# Shaping a minibinder against a RusA-like resolvase

The target is a RusA-like resolvase from Actinoplanes, or possibly one domain of it: MTAATGTRTWVLRFPAPAEWLSANKRYKRRPDVAIRAWRQATALHARSAQLPRDLQQISVYATLHFTNDRRRDAHNYMAVVKCCVDGLVDYGLIPDDRREHLLWTAITEGDKVPAGPLKALGEIELRIVAEAS

The starting minibinder has 72 residues: DEKQRKYVFRKLKKAAKHLKKGNVKRFKKDVRRMIKRIGKADPPPPGLVTILVTALANPDIELVEEFLEILQ

Predicted starting complex, target first:
């Protein structure tokens, strides 16, 4: 029994480890800290979920779950998705994020989630789709 | 898994003492060591990953004490 040849999908969902990175915000002290936190969290959660390694082509669909109803343009948070993709590369899901391996990224806003110590800033959901080759 | 939770509780509690004294550098060093240790698990426990990565990025004593209550 070989692996399926069609589209395969995995989901990672985890609390925001740091502040959301937004194109509309200026970050004076901590953009590098937040960048590393998002990247590291994604890599470690990929390992916790036992995602495959060495896929050749994927698309990533990010859903952002904030803790409040403040109006937001989800596209302003693409830097977060970039950090998460870097984490998937660090994990070894794909060899790098070049166009031949990362076919598409998308971002949307999902339902709000309750605030709490683990969810103080919200959650991200990454739906990872492996393209049939 | 219960052993990993107890390990993180003990070590994070000790690390929090450095944070209370303003020694953020030592606190971060301790948290990185805990991340390395739990990262060797197969698989790493996702709840502990969340707590430790968040604590490393946000060295805030009030947040860390809330995490300690969760781990207790």
């Amino acid at each position: 029994m070989t692996a399926a040849t069609g589209t395969r999908t995995w989901v990672l969902r985890f609390p925001a480890p740091a502040e959301w990175l937004s194109a509309n915000k200026r970050y004076k002290r901590r953009p590098d800290v937040a960048i590393r936190a998002w990247r590291q969290a994604t890599a470690l959660h990929a390992r916790s979920a036992q995602l495959p390694r060495d896929l050749q082509q994927i698309s990533v669909y990010a859903t952002l779950h904030f803790t409040n109803d403040r109006r937001r343009d989800a596209h302003n948070y693409m830097a977060v998705v970039k950090c998460c993709v870097d984490g998937l590369v660090d994990y070894g899901l794909i060899p790098d994020d070049r166009r031949e391996h990362l076919l598409w990224t998308a971002i949307t806003e999902g339902d709000k989630v309750p605030a709490g110590p683990l969810k103080a800033l919200g959650e991200i959901e990454l739906r990872i789709v492996a393209e049939a080759s | 898994d219960e052993k990993q939770r107890k390990y993180v509780f003990r070590k994070l509690k000790k690390a929090a003492k450095h944070l209370k004294k303003g020694n953020v550098k030592r606190f971060k060093k301790d948290v990185r060591r805990m991340i390395k240790r739990i990262g060797k698990a197969d698989p790493p426990p996702p709840g502990l990953v969340t707590i430790l990565v968040t604590a490393l990025a946000n060295p805030d004593i009030e947040l860390v004490e809330e995490f300690l209550e969760i781990l207790q």

The site combines a helical face of the target, including Q40, L44, H45, R47 and S48, with neighboring patches at P15–A18 and P117–L118. In the starting design, binder helix 3 lies against the helical face, the end of helix 2 and the following loop meet target R47 and S48, and helix 4 rests on target P117 and L118.

All structures here are predictions, and every effect on binding is computed from them rather than measured. Each design makes one replacement in the best design so far and is compared with it.

## The helical face and its flanking loops

The I70M mutant looks like a large step backward in predicted binding. I70, in binder helix 4, rests against target P117, whereas the methionine variant cannot be placed reliably on the target. A branched side chain may suit the proline ring better than a long, flexible one.

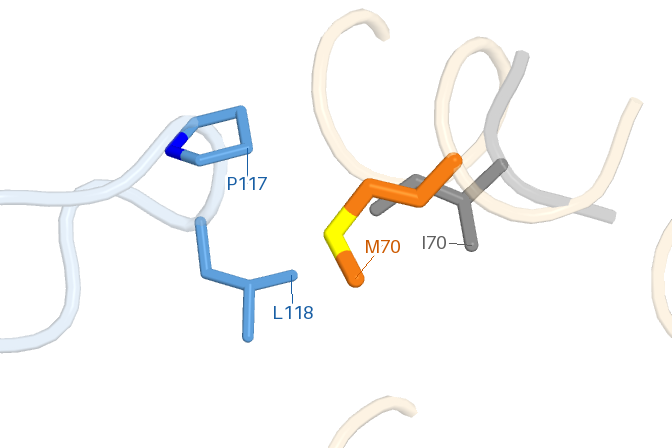
I70M near target P117 and L118, with the old side chain in gray, the new one in orange and target residues in blue. Throughout, dashed lines are the polar contacts of just the one model drawn; the text goes by what most predictions agree on, which may be fewer bonds.

For N58H, the predicted consequence for complex formation is a loss. The asparagine, in a binder loop, hydrogen-bonds to the backbone of target P17. Histidine leans on target A18 instead, while binder I51 loses target L118 and binder I70 loses target P117. The new packing apparently cannot repay these losses.

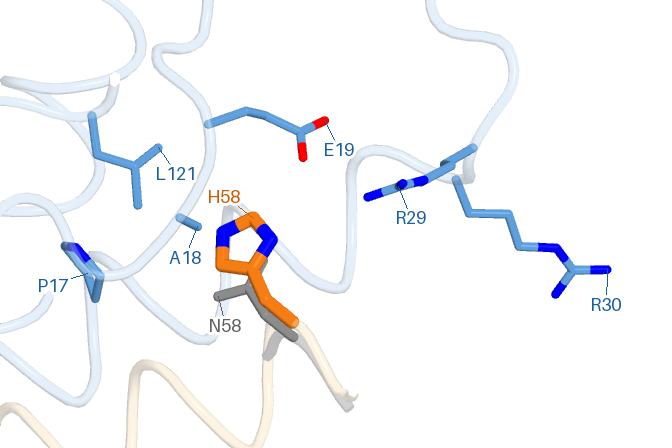
N58H with target residues including P17, A18 and E19.

For modelled binding, T54F is strongly detrimental. T54 in binder helix 3 only grazes target A16 and P17, and with phenylalanine no dependable complex emerges. Light contact need not mean that there is room for an aromatic ring.

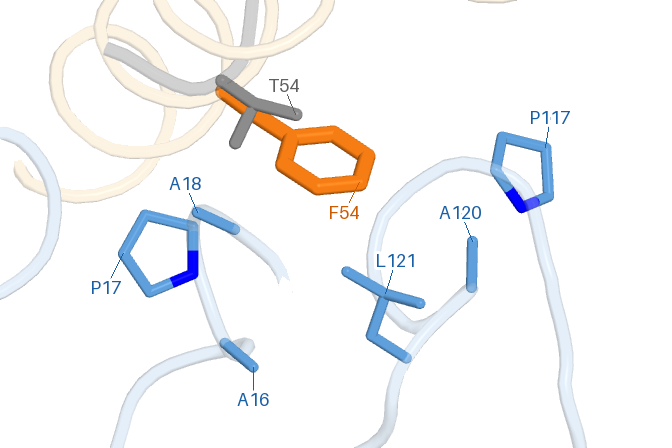
T54F with target residues including A16, P17 and P117.

V53A is predicted to make a far worse binder. This helix 3 valine sits against target A37, Q40 and A41. Alanine leaves the binding arrangement uncertain, probably because it lacks the two methyl branches that fill this space.

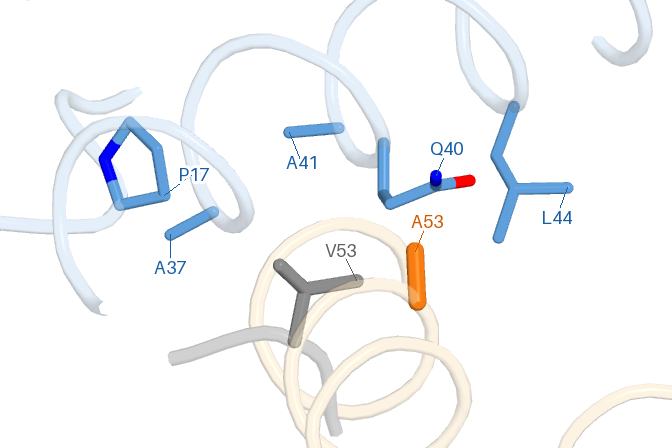
V53A facing target A37, Q40, A41 and L44.

The G39L mutant looks like a major setback in the model. G39, near the end of binder helix 2, hydrogen-bonds through its backbone to target R47. The leucine variant has no well-defined placement; its side chain may obstruct this close approach or disfavor a backbone shape that glycine allows.

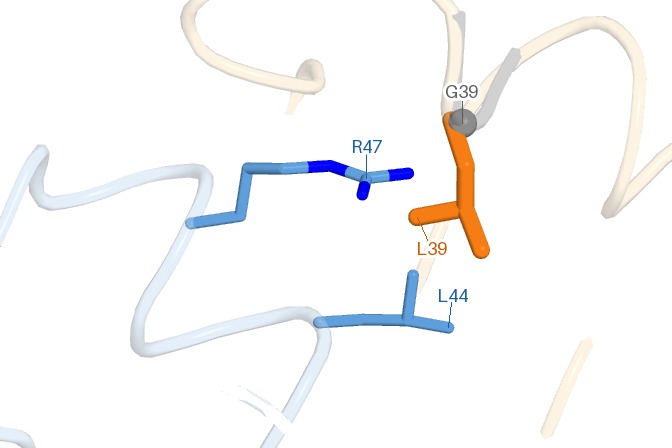
G39L laid onto the earlier design's pose, beside target L44 and R47.

P46W brings a large loss in predicted complex formation. P46, early in binder helix 3, touches target S48, but with tryptophan the docking becomes unreliable. Proline may both help start the helix and fit where an indole cannot.

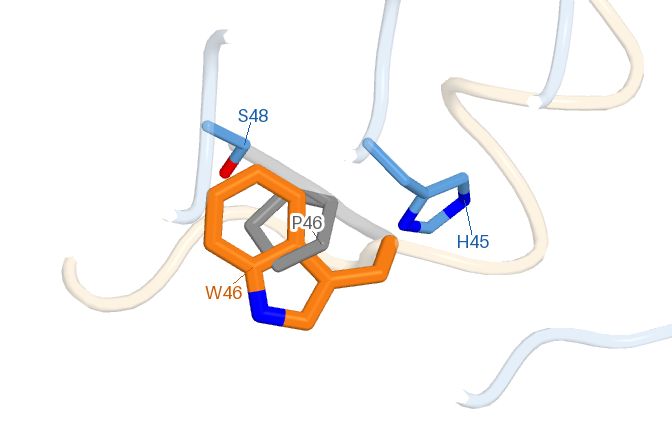
P46W beside target H45 and S48.

T54L is computed to be highly detrimental to binding. Threonine's light contact with target A16 and P17 again gives way to an uncertain complex. Aromatic and aliphatic replacements fare alike, suggesting that binder position 54 needs threonine's small size, its hydroxyl, or both. The starting design remains the best so far.

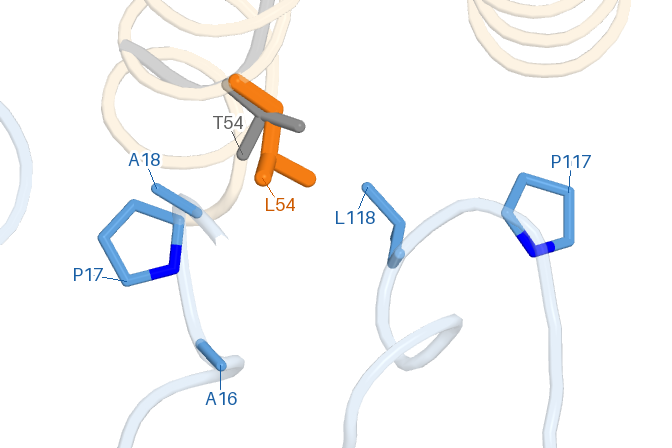
T54L laid onto the earlier design's pose, near target A16, P17 and L118.

## The turn between binder helices 2 and 3

A41L makes for a far better predicted binder and is carried forward. The binder's loop alanine has no steady target contact, whereas leucine hydrogen-bonds to target R47. Because the bond comes from the backbone, the side chain probably helps indirectly, by settling the loop. The gain comes even though binder E66 and F67 lose their packing against target P117.

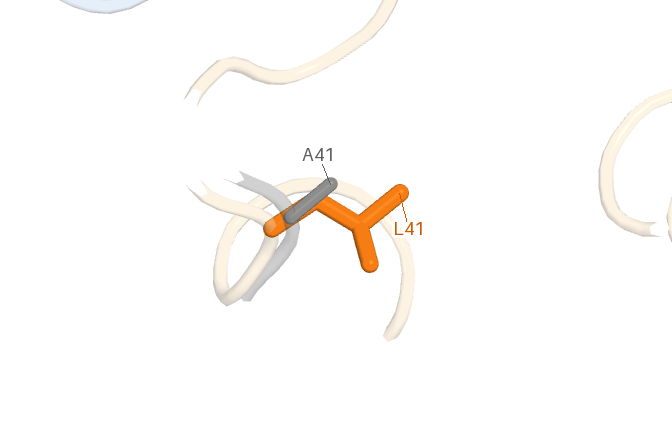
A41L in the binder, with no target residue close enough to be drawn.

The L41W mutant looks like a step backward in predicted binding, so leucine stays. Both residues make the backbone hydrogen bond to target R47, and the contacts do not explain the difference.

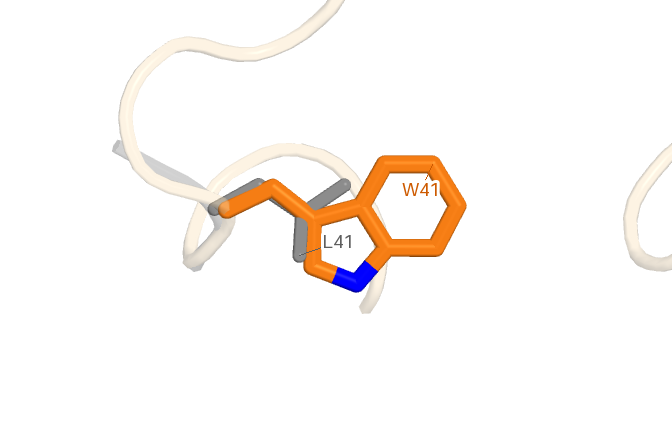
L41W in the binder, with no target residue within drawing range.

For P46V, the modelled result is a large loss in complex formation. Proline's contact with target S48 is replaced by no trustworthy arrangement at all. Since compact valine fares as poorly as tryptophan, the likelier explanation for both is the loss of proline's ring and the backbone restraint it imposes.

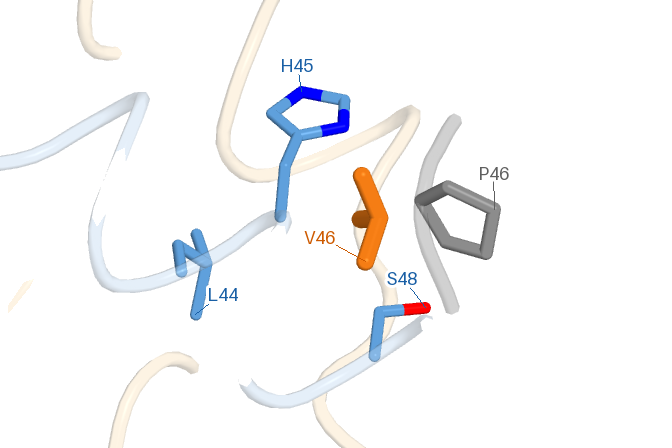
P46V near target L44, H45 and S48.

## The rim of the interface

For predicted binding, E66D is beneficial, and it joins A41L in the best design so far. The glutamate in binder helix 4 only brushes target P117 and L118, and aspartate brushes P117 alone. The side chain is shorter and the charge unchanged, but these faint contacts offer no clear reason for the gain.

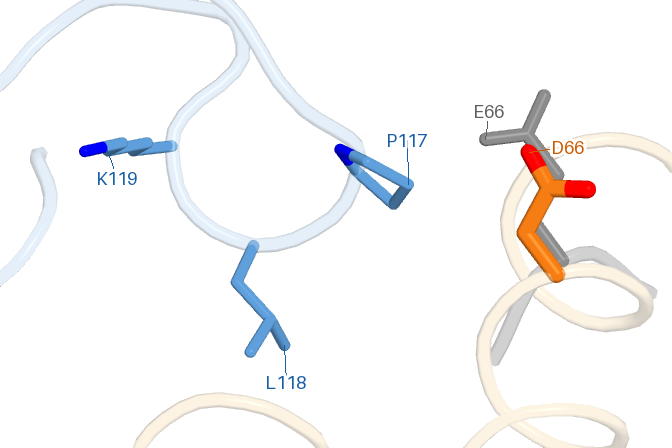
E66D beside target P117, L118 and K119.

M34I is expected to make a far worse binder. M34 in binder helix 2 has no persistent contact with the target, yet the isoleucine variant yields no convincing complex. The cause may be internal, since a β-branched side chain can disturb a helix and its packing.

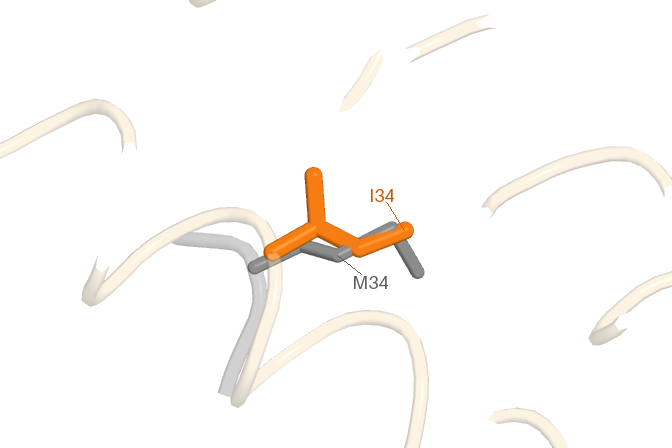
M34I in the binder, with no target residue near enough to show.

The G47L mutant looks like an improvement in the model and is kept. Glycine in binder helix 3 makes no steady target contact, while leucine reaches target L118. Pairing the leucines plausibly buries enough nonpolar surface to outweigh the contact lost between binder V53 and target A37.

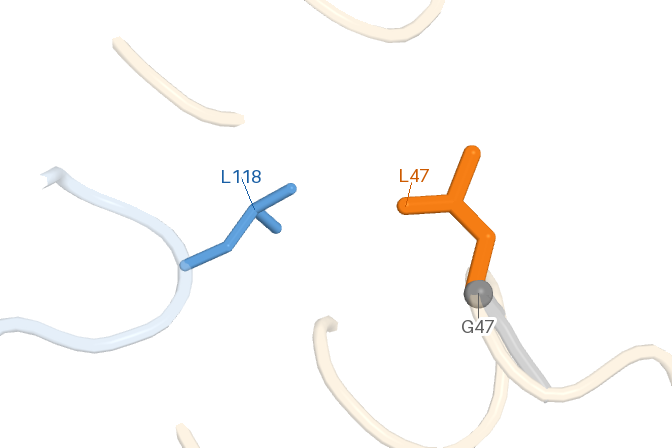
G47L beside target L118.

I35M causes a large loss in computed complex formation. I35 in binder helix 2 presses against target Q40, whereas methionine merely skims target Q40 and L44. Binder V53 also loses its contact with that glutamine, so isoleucine may help organize the whole patch.

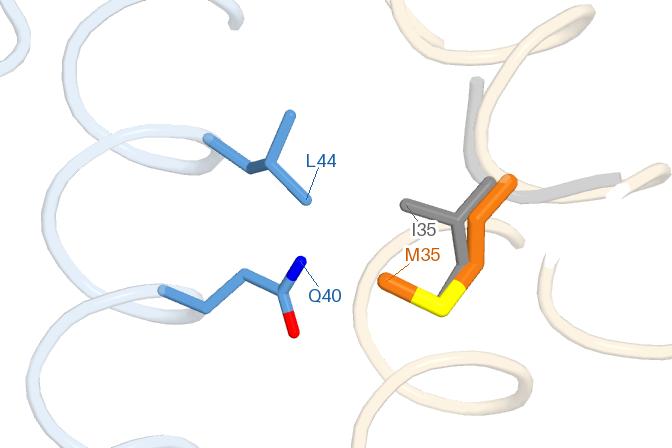
I35M facing target Q40 and L44.

D66R is about neutral for predicted binding, and aspartate stays. In the best design so far, binder D66 now lies against target P117, and arginine does the same. Tolerance of a charge reversal suggests that the sign of the charge matters little here.

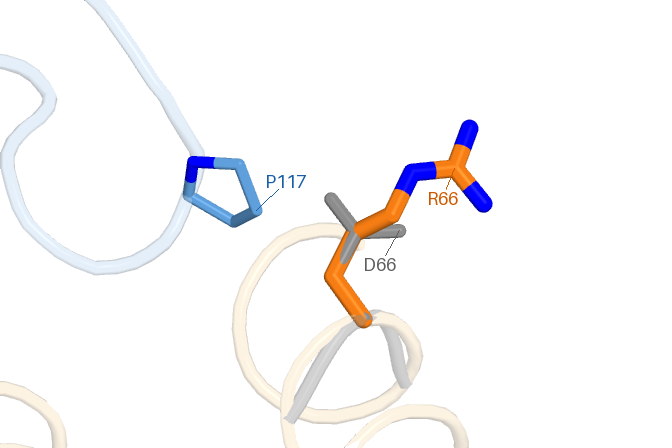
D66R beside target P117.

## The central helix and its neighbors

A57L makes for a far worse binder in the prediction. A57 in binder helix 3 lightly touches target P17, A18, V33 and A37. With leucine, the binder's position becomes uncertain. As at binder T54, a small residue seems to occupy a space with little room to spare.

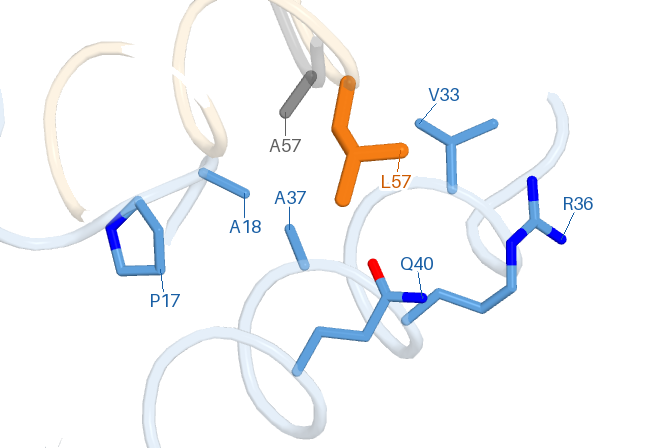
A57L among target residues including P17, A18, V33 and A37.

The V49A mutant looks like a large step backward in modelled binding. Valine in binder helix 3 spans target L44 and H45, but alanine reaches only L44. Binder K40 also loses a backbone hydrogen bond to target R47, while binder V53 regains target A37. Trimming the valine may shift how the binder sits on the target helix.

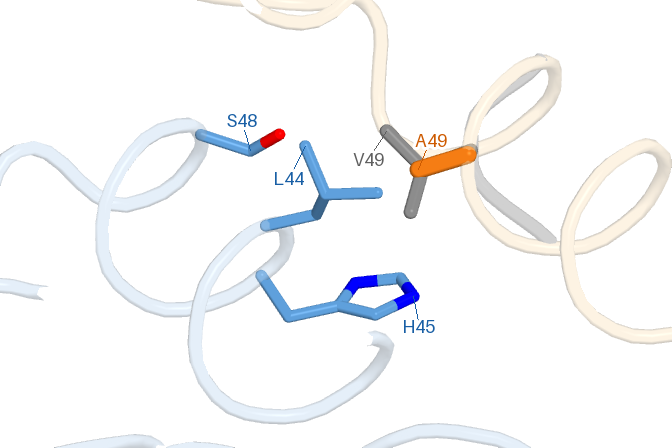
V49A facing target L44, H45 and S48.

For I35E, the predicted effect on complex formation is a loss. Glutamate keeps isoleucine's packing against target Q40, adds a hydrogen bond to it and reaches target L44, but binder V53 again loses target Q40. That loss, shared with I35M, may matter more than the added contacts, and placing a charge beside leucine may carry its own cost.

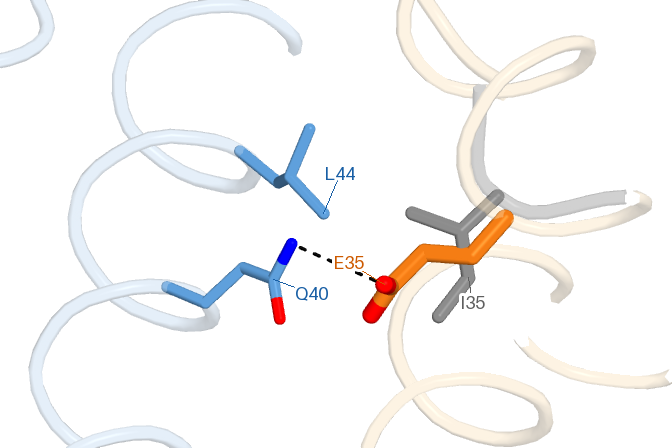
I35E beside target Q40 and L44.

F67Y is roughly neutral for computed binding and is not adopted. Either ring, in binder helix 4, covers target P117 and L118. Tyrosine adds a hydrogen bond to the backbone of target P117, and binder V53 regains target A37. The new bond may do little more than replace bonds to water.

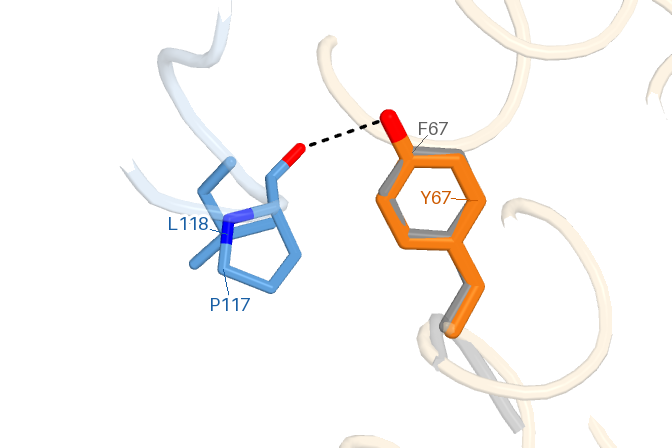
F67Y against target P117 and L118.

## The complete interface

The best design overall is A41L+G47L+E66D, predicted to bind far better than the start and modelled with a confident interface: DEKQRKYVFRKLKKAAKHLKKGNVKRFKKDVRRMIKRIGKLDPPPPLLVTILVTALANPDIELVEDFLEILQ

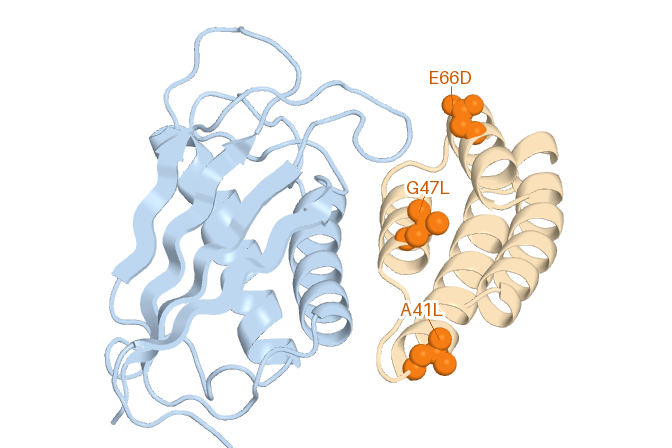
The final complex, with the target in pale blue, the binder in pale orange and the side chains of A41L+G47L+E66D as orange spheres.

## What this target wants from a binder

On the target's helical face, the predictions favor branched nonpolar side chains: binder I35 against target Q40, binder V49 against target L44 and H45, and binder V53 against target Q40 and A41. Target R47 is met by the backbone of binder residues 39–41, with glycine preferred at 39 and leucine at 41. Binder P46 suits target S48, and binder N58 supplies a hydrogen bond to the backbone of target P17. Binder P43, P44, T50 and I51 also make contacts, although no replacement tests them.

At target P117 and L118, the predictions favor nonpolar cover from binder L47, I70 and either phenylalanine or tyrosine at 67. At binder position 66, aspartate does better than glutamate, and arginine does about as well as aspartate.

The predictions disfavor trimming the binder's interface valines, putting bulky residues at 54 or 57, and giving up G39, P46 or N58. They also argue against methionine at binder positions 35 and 70, glutamate at 35, tryptophan at 41, and isoleucine at 34, even though M34 makes no steady contact with the target.